# Substitutions in a minibinder against a HAD hydrolase-like protein

The target is a HAD hydrolase-like protein from Cyanophyceae.

Target sequence: MSLKAVLFDFNGVIINDEPLHEKLINQLLVEENLRPKSGEFRQFCLGRSDRDCLTVLFNNRGRMVTDDFLNGLIARKARAYALELEALEKASNLPWSGRFYL

Starting binder sequence: MVLLQLFFDRRGRLRLDVIEVGPNSVDDETIILEGSEEEKYERFRRVLEEFISEEEAERIVSRARAVMREARGRGVRVSVLI

Structure prediction before any mutation:
């Protein structure tokens, strides 16, 4: 395996990727016919794994989810994250102190 | 594909999530990094070295340590895509 990307917080010209994680979580909710709620990611997902975050978000809507369902969501998010990073790398001229590697 | 994420959890503990994604599978694990600061980042380095070179792992650990020190209370994560 080879290193593809590293993202770090600002003060090394690295973009904070928490908004990207929020975008992707919200996209999963929409794909599952659920409406994202203002402030929900901040309240339930910061400081949690993707699995815990998604479990809570679905439980908040009265939906108990299986591990197999969560595995699918986690895989979809991770693949979407990788695609967003590829797009960001191609569009960006910013010198990344953490660097993207291909 | 492997996505690693380093962040402070809601209890202030340093966590490392390791997400391995295959064609039809996912394997995710959360590791609470414990001990001294040196022990926490040594554990992070050893996990990284399962996937990348020692030199790459050292660069990532050094930078992540600096970021996490400055990120206290900010809801920030360090993400590594492999």
């Amino acid at each position: 395996m080879s290193l593809k990307a590293v993202l770090f917080d600002f003060n090394g010209v690295i973009i904070n990727d928490e908004p990207l994680h929020e975008k992707l979580i919200n996209q999963l909710l929409v794909e599952e016919n659920l409406r994202p709620k203002s402030g929900e990611f901040r309240q339930f997902c910061l400081g949690r794994s993707d699995r815990d975050c998604l479990t809570v978000l679905f439980n908040n809507r009265g939906r108990m989810v299986t591990d197999d369902f969560l595995n699918g969501l986690i895989a979809r998010k991770a693949r979407a994250y990788a695609l967003e990073l590829e797009a960001l790398e191609k569009a960006s001229n910013l010198p990344w102190s953490g660097r993207f590697y291909l | 594909m492997v996505l690693l994420q380093l962040f402070f959890d809601r209890r202030g503990r340093l966590r490392l999530d390791v997400i391995e994604v295959g064609p039809n599978s996912v394997d995710d694990e959360t590791i609470i990094l414990e001990g001294s600061e040196e022990e926490k980042y040594e554990r992070f380095r050893r996990v990284l070295e399962e996937f990348i070179s020692e030199e790459e792992a050292e660069r990532i650990v050094s930078r992540a340590r600096a970021v996490m020190r400055e990120a206290r209370g900010r809801g920030v994560r360090v993400s590594v895509l492999i």

Every structure and binding outcome described here comes from computation rather than experiment.

## 1. Mutant p.Ile60Met/p.Ile82Val

In this model, p.Ile60Met/p.Ile82Val appears to improve binding, and the mutant becomes the baseline. The binder repositions, and residue 60, in its second helix, trades target Leu3 and Val6 for Gly12 and Val13. Binder residue 82 releases target Met1, while binder Arg77 gains a hydrogen bond to target His21. Flexible methionine may fit better than branched isoleucine, although neither substitution is isolated.

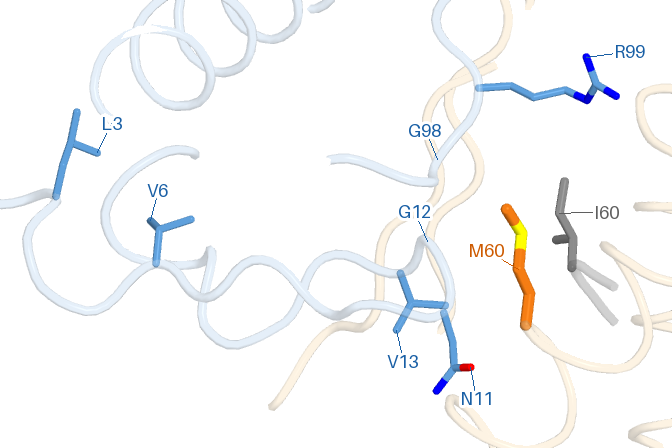
Binder p.Ile60Met, old side chain gray and new orange, with target Leu3, Val6, Gly12 and Val13 in blue. In every panel, a dashed line is a polar contact in that particular model; the description keeps to bonds found in a majority of the models.

## 2. Mutant p.Val67Gly/p.Gly73Arg

Versus the baseline, p.Val67Gly/p.Gly73Arg is predicted to bind far worse. Binder Val67 rests against target Ile15, whereas glycine only grazes Ile14 in an altered pose. Loop position 73 has no lasting contact either way. Glycine plausibly both removes hydrophobic surface and loosens the second helix.

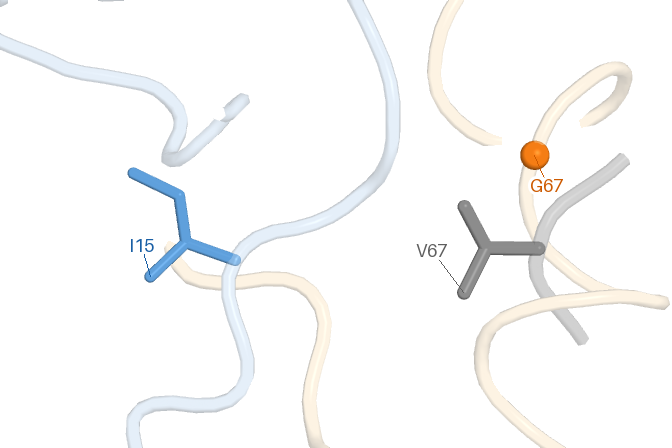
Binder p.Val67Gly with target Ile15.

## 3. Mutant p.Thr30Val/p.Val82Met

The computed consequence of p.Thr30Val/p.Val82Met is greatly weakened binding. Neither strand position holds a stable target contact before or after, so local contacts do not explain the result. The binder moves, and its Gln5 loses a hydrogen bond to target His21.

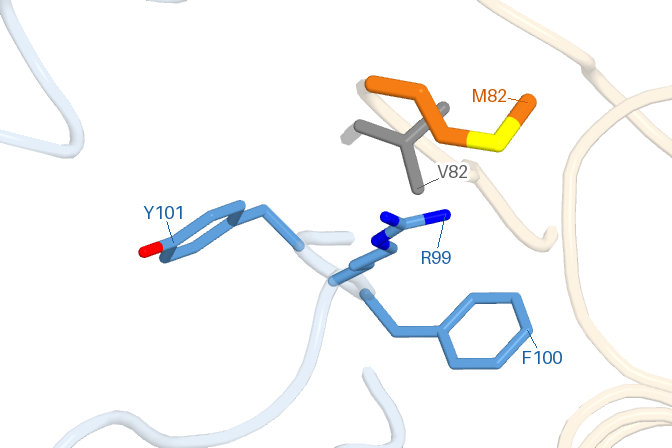
Binder p.Val82Met with target Arg99, Phe100 and Tyr101.

## 4. Mutant p.Met60Ile/p.Arg63Phe

With p.Met60Ile/p.Arg63Phe, the binder is expected to hold the target much less tightly. Helical Arg63 of the binder forms a salt bridge with target Asp9 and touches Asn11 and Val13. Phenylalanine cannot pair with that charge and instead meets target Phe8, while binder Ile60 moves to target Phe10. Either substitution could be responsible.

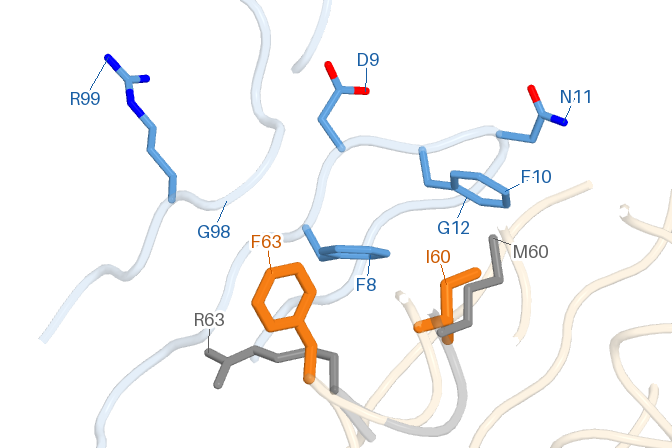
Binder p.Met60Ile/p.Arg63Phe with target Phe8, Asp9, Phe10 and Asn11.

## 5. Mutant p.Arg10Leu/p.Leu81Glu

As modelled, p.Arg10Leu/p.Leu81Glu leaves the design far worse at binding. Binder loop residue Arg10 donates hydrogen bonds to the target backbone at Gln43 and Leu46; leucine cannot, and retains only contact with Gly47. On the binder's fourth strand, Glu81 keeps target Ala82 but exchanges Leu85 for Tyr101. A carboxylate probably suits the nonpolar patch poorly.

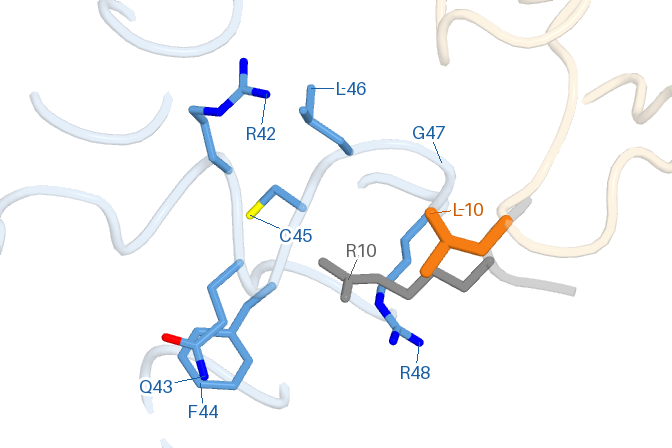
Binder p.Arg10Leu with target Gln43, Leu46, Gly47 and Arg48.

## 6. Mutant p.Phe7Gln/p.Glu56Tyr

Compared with the baseline, p.Phe7Gln/p.Glu56Tyr is predicted to bind about equally well, and it is not carried forward. Phe7, on the binder's first strand, lies against target Gly47 and Arg48, and glutamine hydrogen-bonds to their backbone. Binder Tyr56 only brushes target Phe100. Polar bonding may compensate for the lost aromatic packing.

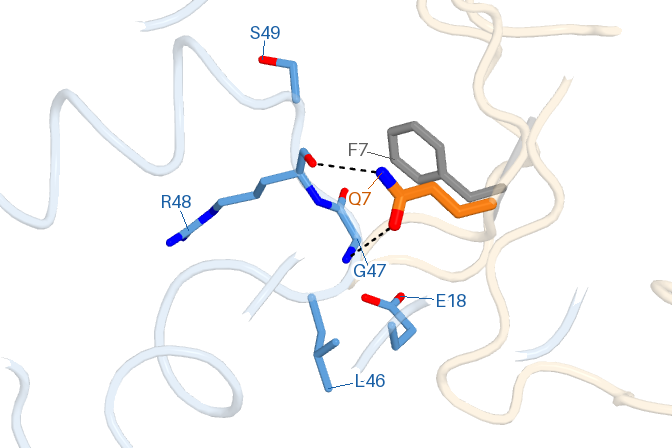
Binder p.Phe7Gln with target Gly47, Arg48 and Ser49.

## 7. Mutant p.Glu56Asp/p.Met60Ile

The predicted effect of p.Glu56Asp/p.Met60Ile is much weaker binding. Binder Ile60 leaves target Gly12 and Val13 for Leu3, Val6 and Phe100, and binder residue 56, previously unengaged, also reaches Leu3. The helix contacts again resemble those of the starting design. Both reversions to isoleucine fare badly, which suggests that Met60 matters, though each has a partner substitution.

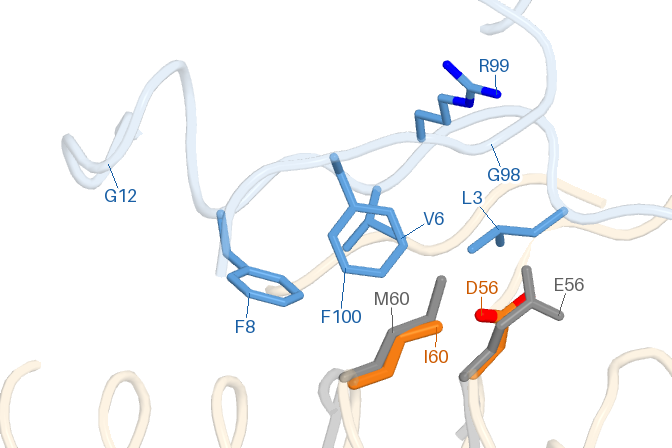
Binder p.Glu56Asp/p.Met60Ile with target Leu3, Val6, Gly12 and Phe100.

## 8. Mutant p.Asp17Glu/p.Val76Ser

With p.Asp17Glu/p.Val76Ser, binding is expected to be tighter, and both substitutions join the baseline. On the binder's second strand, Glu17 keeps target Ser49 and reaches Asp50, hydrogen-bonding to its backbone. The added reach may outweigh repulsion between the two acids. Binder loop residue 76 stays peripheral, skimming target Glu18 and now Asn16, while binder Gln5 gains a hydrogen bond to target Asp50. The individual contributions remain unresolved.

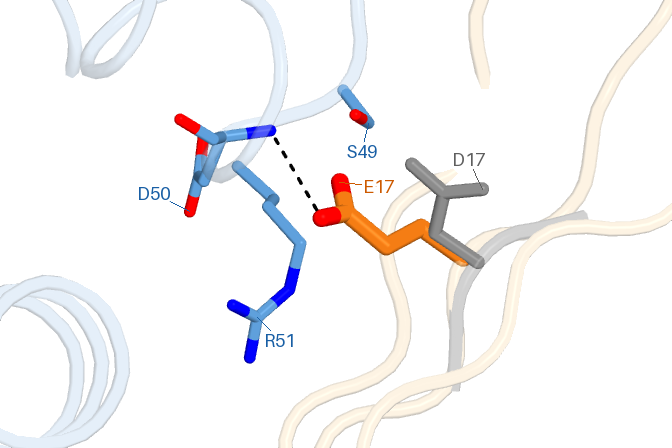
Binder p.Asp17Glu with target Ser49, Asp50 and Arg51.

## 9. Mutant p.Pro23Glu/p.Ser79His

In this model, p.Pro23Glu/p.Ser79His appears to make binding far worse. Ser79, on the binder's fourth strand, hydrogen-bonds to target Asp17 through both backbone and side chain and sits against Tyr81. Histidine makes only glancing contact with target Ile15 and Asp17, perhaps because its ring is too bulky. Binder Glu23 gains a backbone hydrogen bond to target Arg79 in the displaced pose.

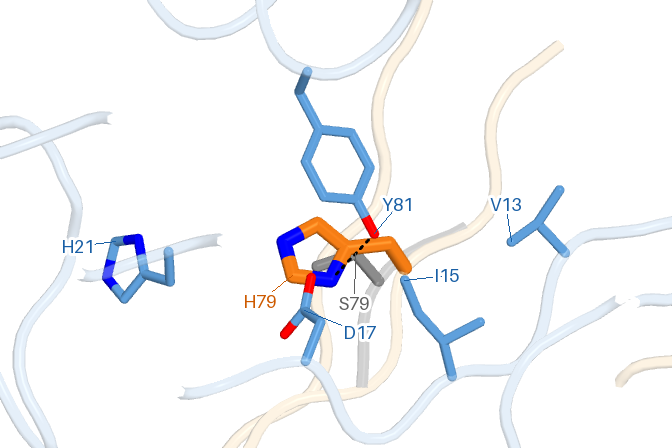
Binder p.Ser79His with target Ile15, Asp17 and Tyr81.

## 10. Mutant p.Ile19Leu/p.Val78Phe

Relative to the baseline, p.Ile19Leu/p.Val78Phe is computed to bind far worse. Binder residue 19 loses most of its contact with target Ile74, and Phe78 lacks even valine's light contacts with target Ile14, Ile15 and Asp17. The binder resettles, and its Leu3 leaves target Ala78 and Tyr81. Both replacements are hydrophobic, so shape is the likelier problem.

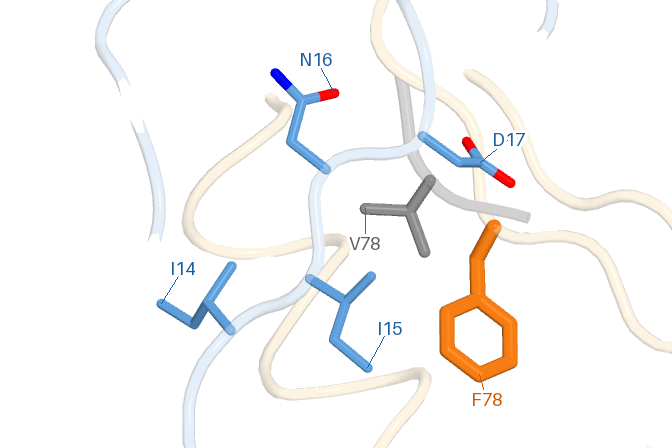
Binder p.Val78Phe with target Ile14, Ile15, Asn16 and Asp17.

## 11. Mutant p.Gln5Asn/p.Ile19Val

The modelled consequence of p.Gln5Asn/p.Ile19Val is weakened binding. Gln5, on the binder's first strand, hydrogen-bonds to target Asp50 and Lys77, whereas asparagine scarcely reaches Asp50. Binder Val19 likewise only grazes target Ile74. Each side chain is a carbon smaller, and lost reach may account for the decline.

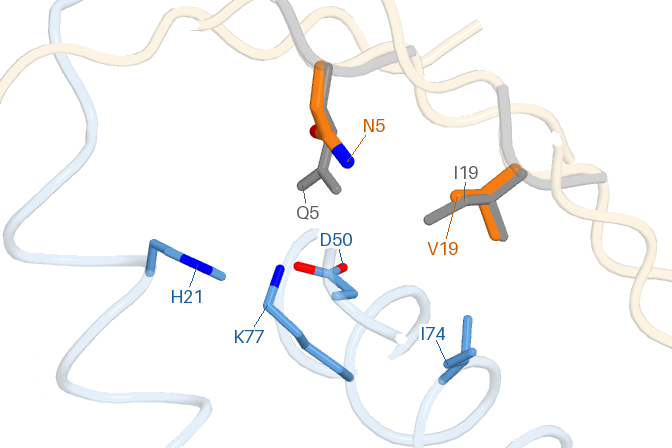
Binder p.Gln5Asn/p.Ile19Val with target Asp50, Ile74 and Lys77.

## 12. Mutant p.Ile19Val/p.Arg77Gln

With p.Ile19Val/p.Arg77Gln, the design is expected to bind less tightly. Binder Val19 keeps its contact with target Ile74 here, which points toward loop position 77. There, arginine forms a salt bridge with target Asp50, bonds through its backbone to Asn16 and Asp17, and lies along Glu18 and His21. Neutral glutamine hydrogen-bonds to target Asp17 and His21 but cannot replace the charge pair.

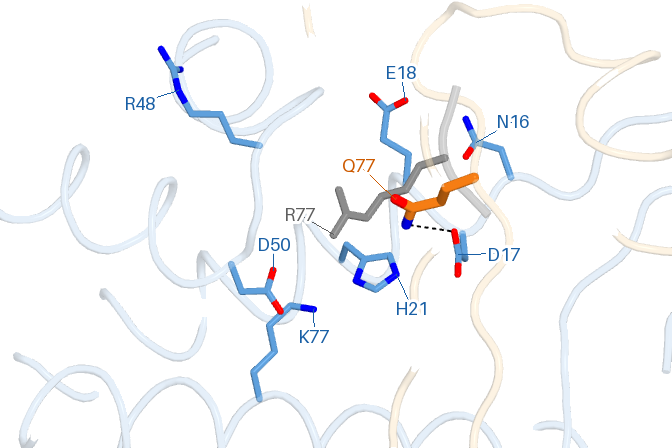
Binder p.Arg77Gln with target Asp17, Glu18, His21 and Asp50.

## 13. Mutant p.Arg10Glu/p.Val78Tyr

As modelled, p.Arg10Glu/p.Val78Tyr leaves the design much poorer at binding. Binder Glu10 turns a like-charge approach to target Arg48 into a salt bridge, but forfeits the hydrogen bonds to the backbone of Gln43 and Leu46. Binder Tyr78 settles against target Val13. The backbone bonds may be worth more than charge matching, or an aromatic ring at 78 may again fit poorly.

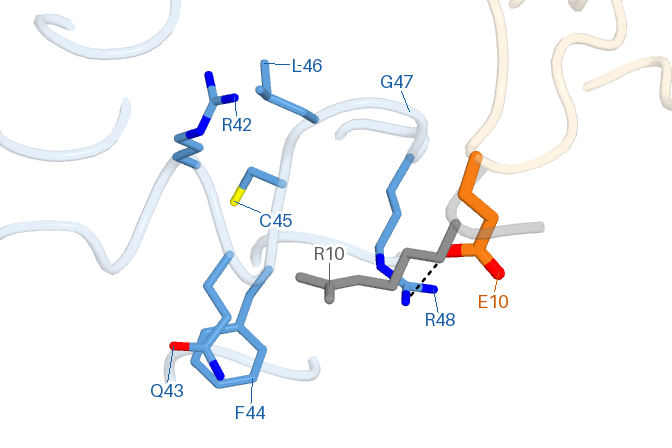
Binder p.Arg10Glu with target Gln43, Leu46 and Arg48.

## 14. Mutant p.Val21Gln/p.Val80Tyr

Versus the baseline, p.Val21Gln/p.Val80Tyr is predicted to bind far worse. Binder residue 21 still contacts target Ala75, and residue 80 remains marginal near target Ile14. Binder Gly22 loses its backbone hydrogen bond to target Arg79, but the contacts hardly explain so large a drop.

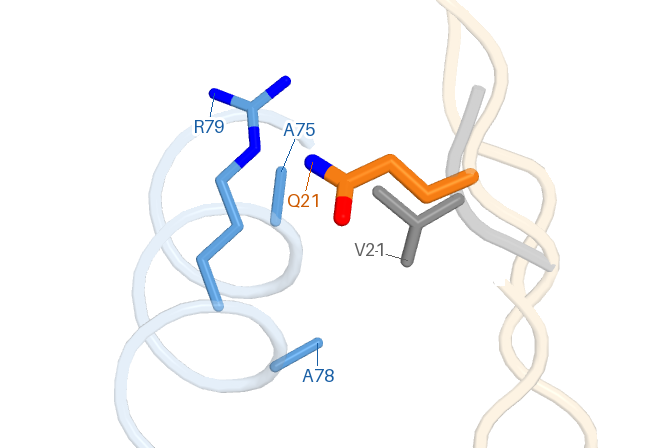
Binder p.Val21Gln with target Ala75, Ala78 and Arg79.

## 15. Mutant p.Glu17Val/p.Val26Thr

The computed result of p.Glu17Val/p.Val26Thr is sharply weakened binding. Binder Val17 loses target Asp50 and only skims Ser49. On the binder's third strand, Thr26 keeps target Asn71 but swaps Ala75 for Ile74. Short, nonpolar valine cannot reproduce glutamate's hydrogen bond, which probably contributes.

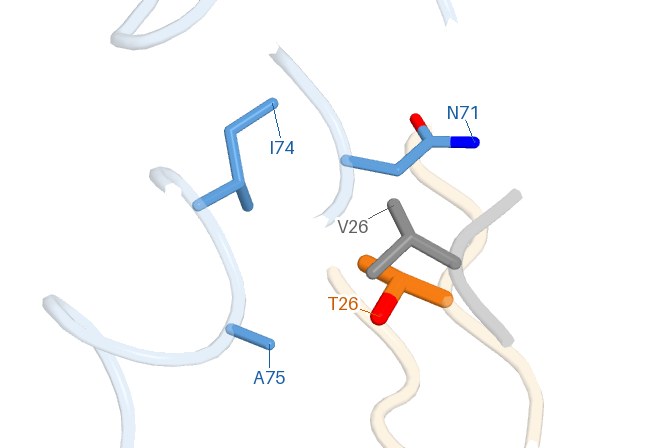
Binder p.Val26Thr with target Asn71, Ile74 and Ala75.

## 16. Mutant p.Arg10Lys/p.Arg77Ala

With p.Arg10Lys/p.Arg77Ala, a looser hold on the target is expected. Binder Lys10 keeps the hydrogen bond to the backbone of target Leu46 but not Gln43. Binder Ala77 retains none of arginine's stable contacts, including the salt bridge with target Asp50. The decline is milder than in the mutants with leucine or glutamate at 10, possibly because lysine remains a donor.

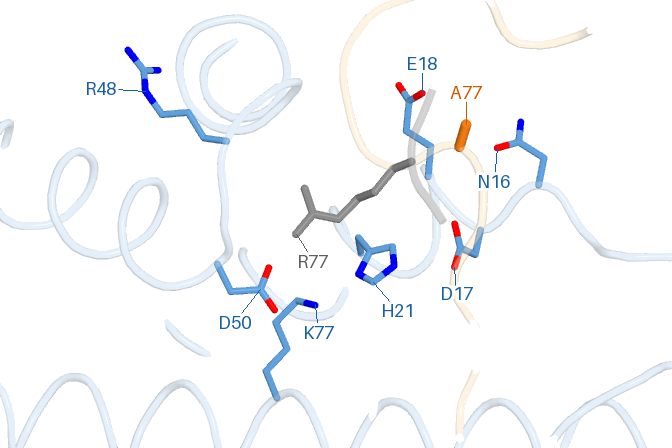
Binder p.Arg77Ala with target Asn16, Glu18, His21 and Asp50.

## 17. Mutant p.Gln5Glu/p.Gly75Arg

In this model, p.Gln5Glu/p.Gly75Arg appears to impair binding severely. Binder Glu5 loses glutamine's hydrogen bonds and places a negative charge beside target Asp50. Binder loop residue 75 gives up its backbone bond to target Asn16 and, as arginine, bonds to the backbone of Arg42 and Gln43. Binder Arg10 loses its own bond to Gln43, suggesting competition between the arginines.

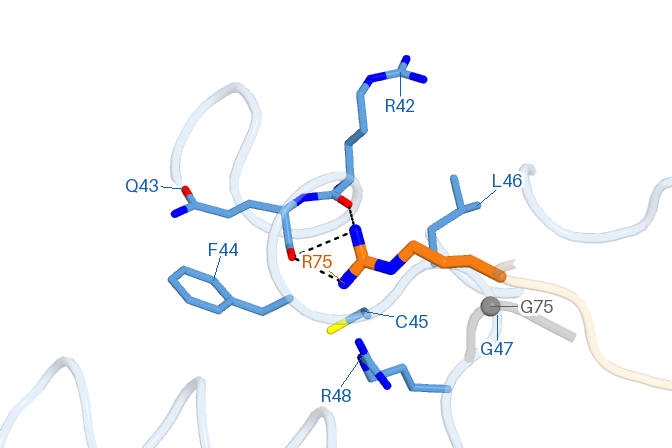
Binder p.Gly75Arg, with the old binder laid onto the new pose, and target Arg42, Gln43, Leu46 and Arg48.

## 18. Mutant p.Arg10Glu/p.Ser79Phe

Against the baseline, p.Arg10Glu/p.Ser79Phe is computed to bind far worse. Binder Glu10 again exchanges bonds to the target backbone for a salt bridge with Arg48. Binder Phe79 lies against target Tyr81 and Leu85 but loses Asp17, and binder Gln5 loses its hydrogen bonds as the pose changes. Added hydrophobic contact apparently cannot offset these polar losses.

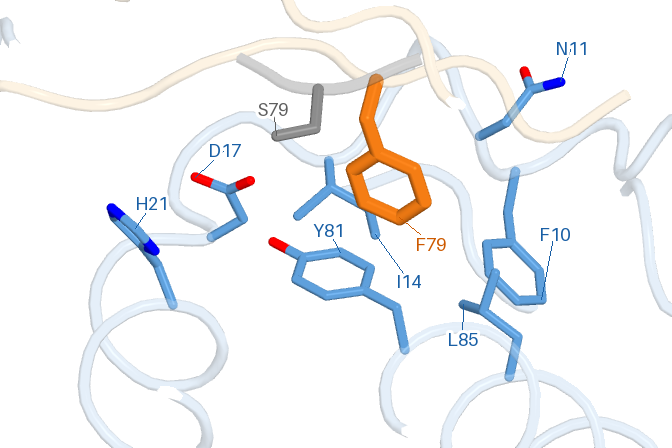
Binder p.Ser79Phe with target Asp17, Tyr81 and Leu85.

## 19. Mutant p.Met1Leu/p.Glu17His

The predicted consequence of p.Met1Leu/p.Glu17His is greatly weakened binding. Binder Leu1 keeps target Ala78 but no longer reaches Arg79. Binder His17 still touches target Ser49 and Asp50 without bonding to the backbone, and binder Gln5 loses its bonds to target Asp50 and Lys77. Simply filling the space at position 17 may be insufficient.

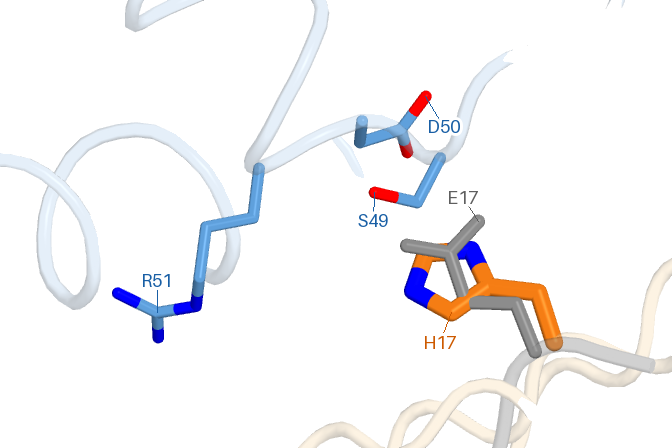
Binder p.Glu17His with target Ser49, Asp50 and Arg51.

## Final design

The best design is mutant 8, which carries p.Asp17Glu/p.Ile60Met/p.Val76Ser/p.Ile82Val relative to the start. It is predicted to bind far better than the starting design, and its interface is modelled with confidence.

Final sequence: MVLLQLFFDRRGRLRLEVIEVGPNSVDDETIILEGSEEEKYERFRRVLEEFISEEEAERMVSRARAVMREARGRGSRVSVLV

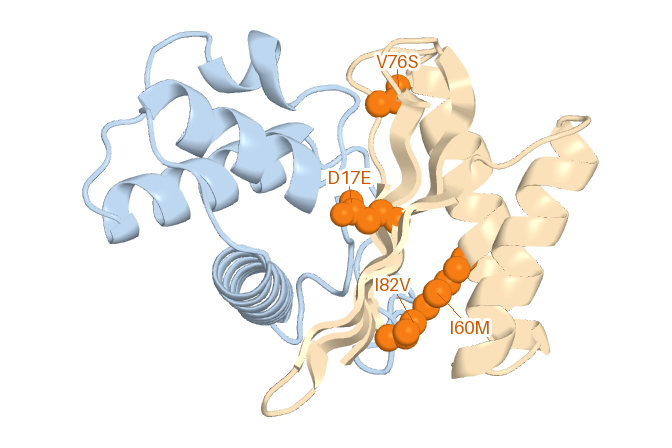
The final complex, with the target pale blue, the binder pale orange and side chains that differ from the start as orange spheres.

## What the target wants from a binder

Because every mutant pairs two substitutions, preferences at single positions are inferences. The predictions favor long polar side chains around target Asp50: binder Gln5 and Glu17 for hydrogen bonds, and Arg77 for a salt bridge. They also favor binder Arg10 as a donor to the target backbone at Gln43 and Leu46, and the small hydroxyl of binder Ser79 beside target Asp17.

The favored nonpolar contacts place binder Met60 and Val67 against target Ile14 and Ile15. Binder Met1, Leu3, Ile19, Val21, Val26 and Leu81 line the target helix from Asn71 to Leu85. Binder position 7 appears to accept either phenylalanine or glutamine.

In the binder, the predictions argue against isoleucine at 60, glycine at 67, loss of arginine at 10, 63 or 77, acids at 5 or 81, and bulky rings at 78 to 80. A new salt bridge or added packing is not favored where it comes at the cost of the established hydrogen bonds at positions 10 and 79.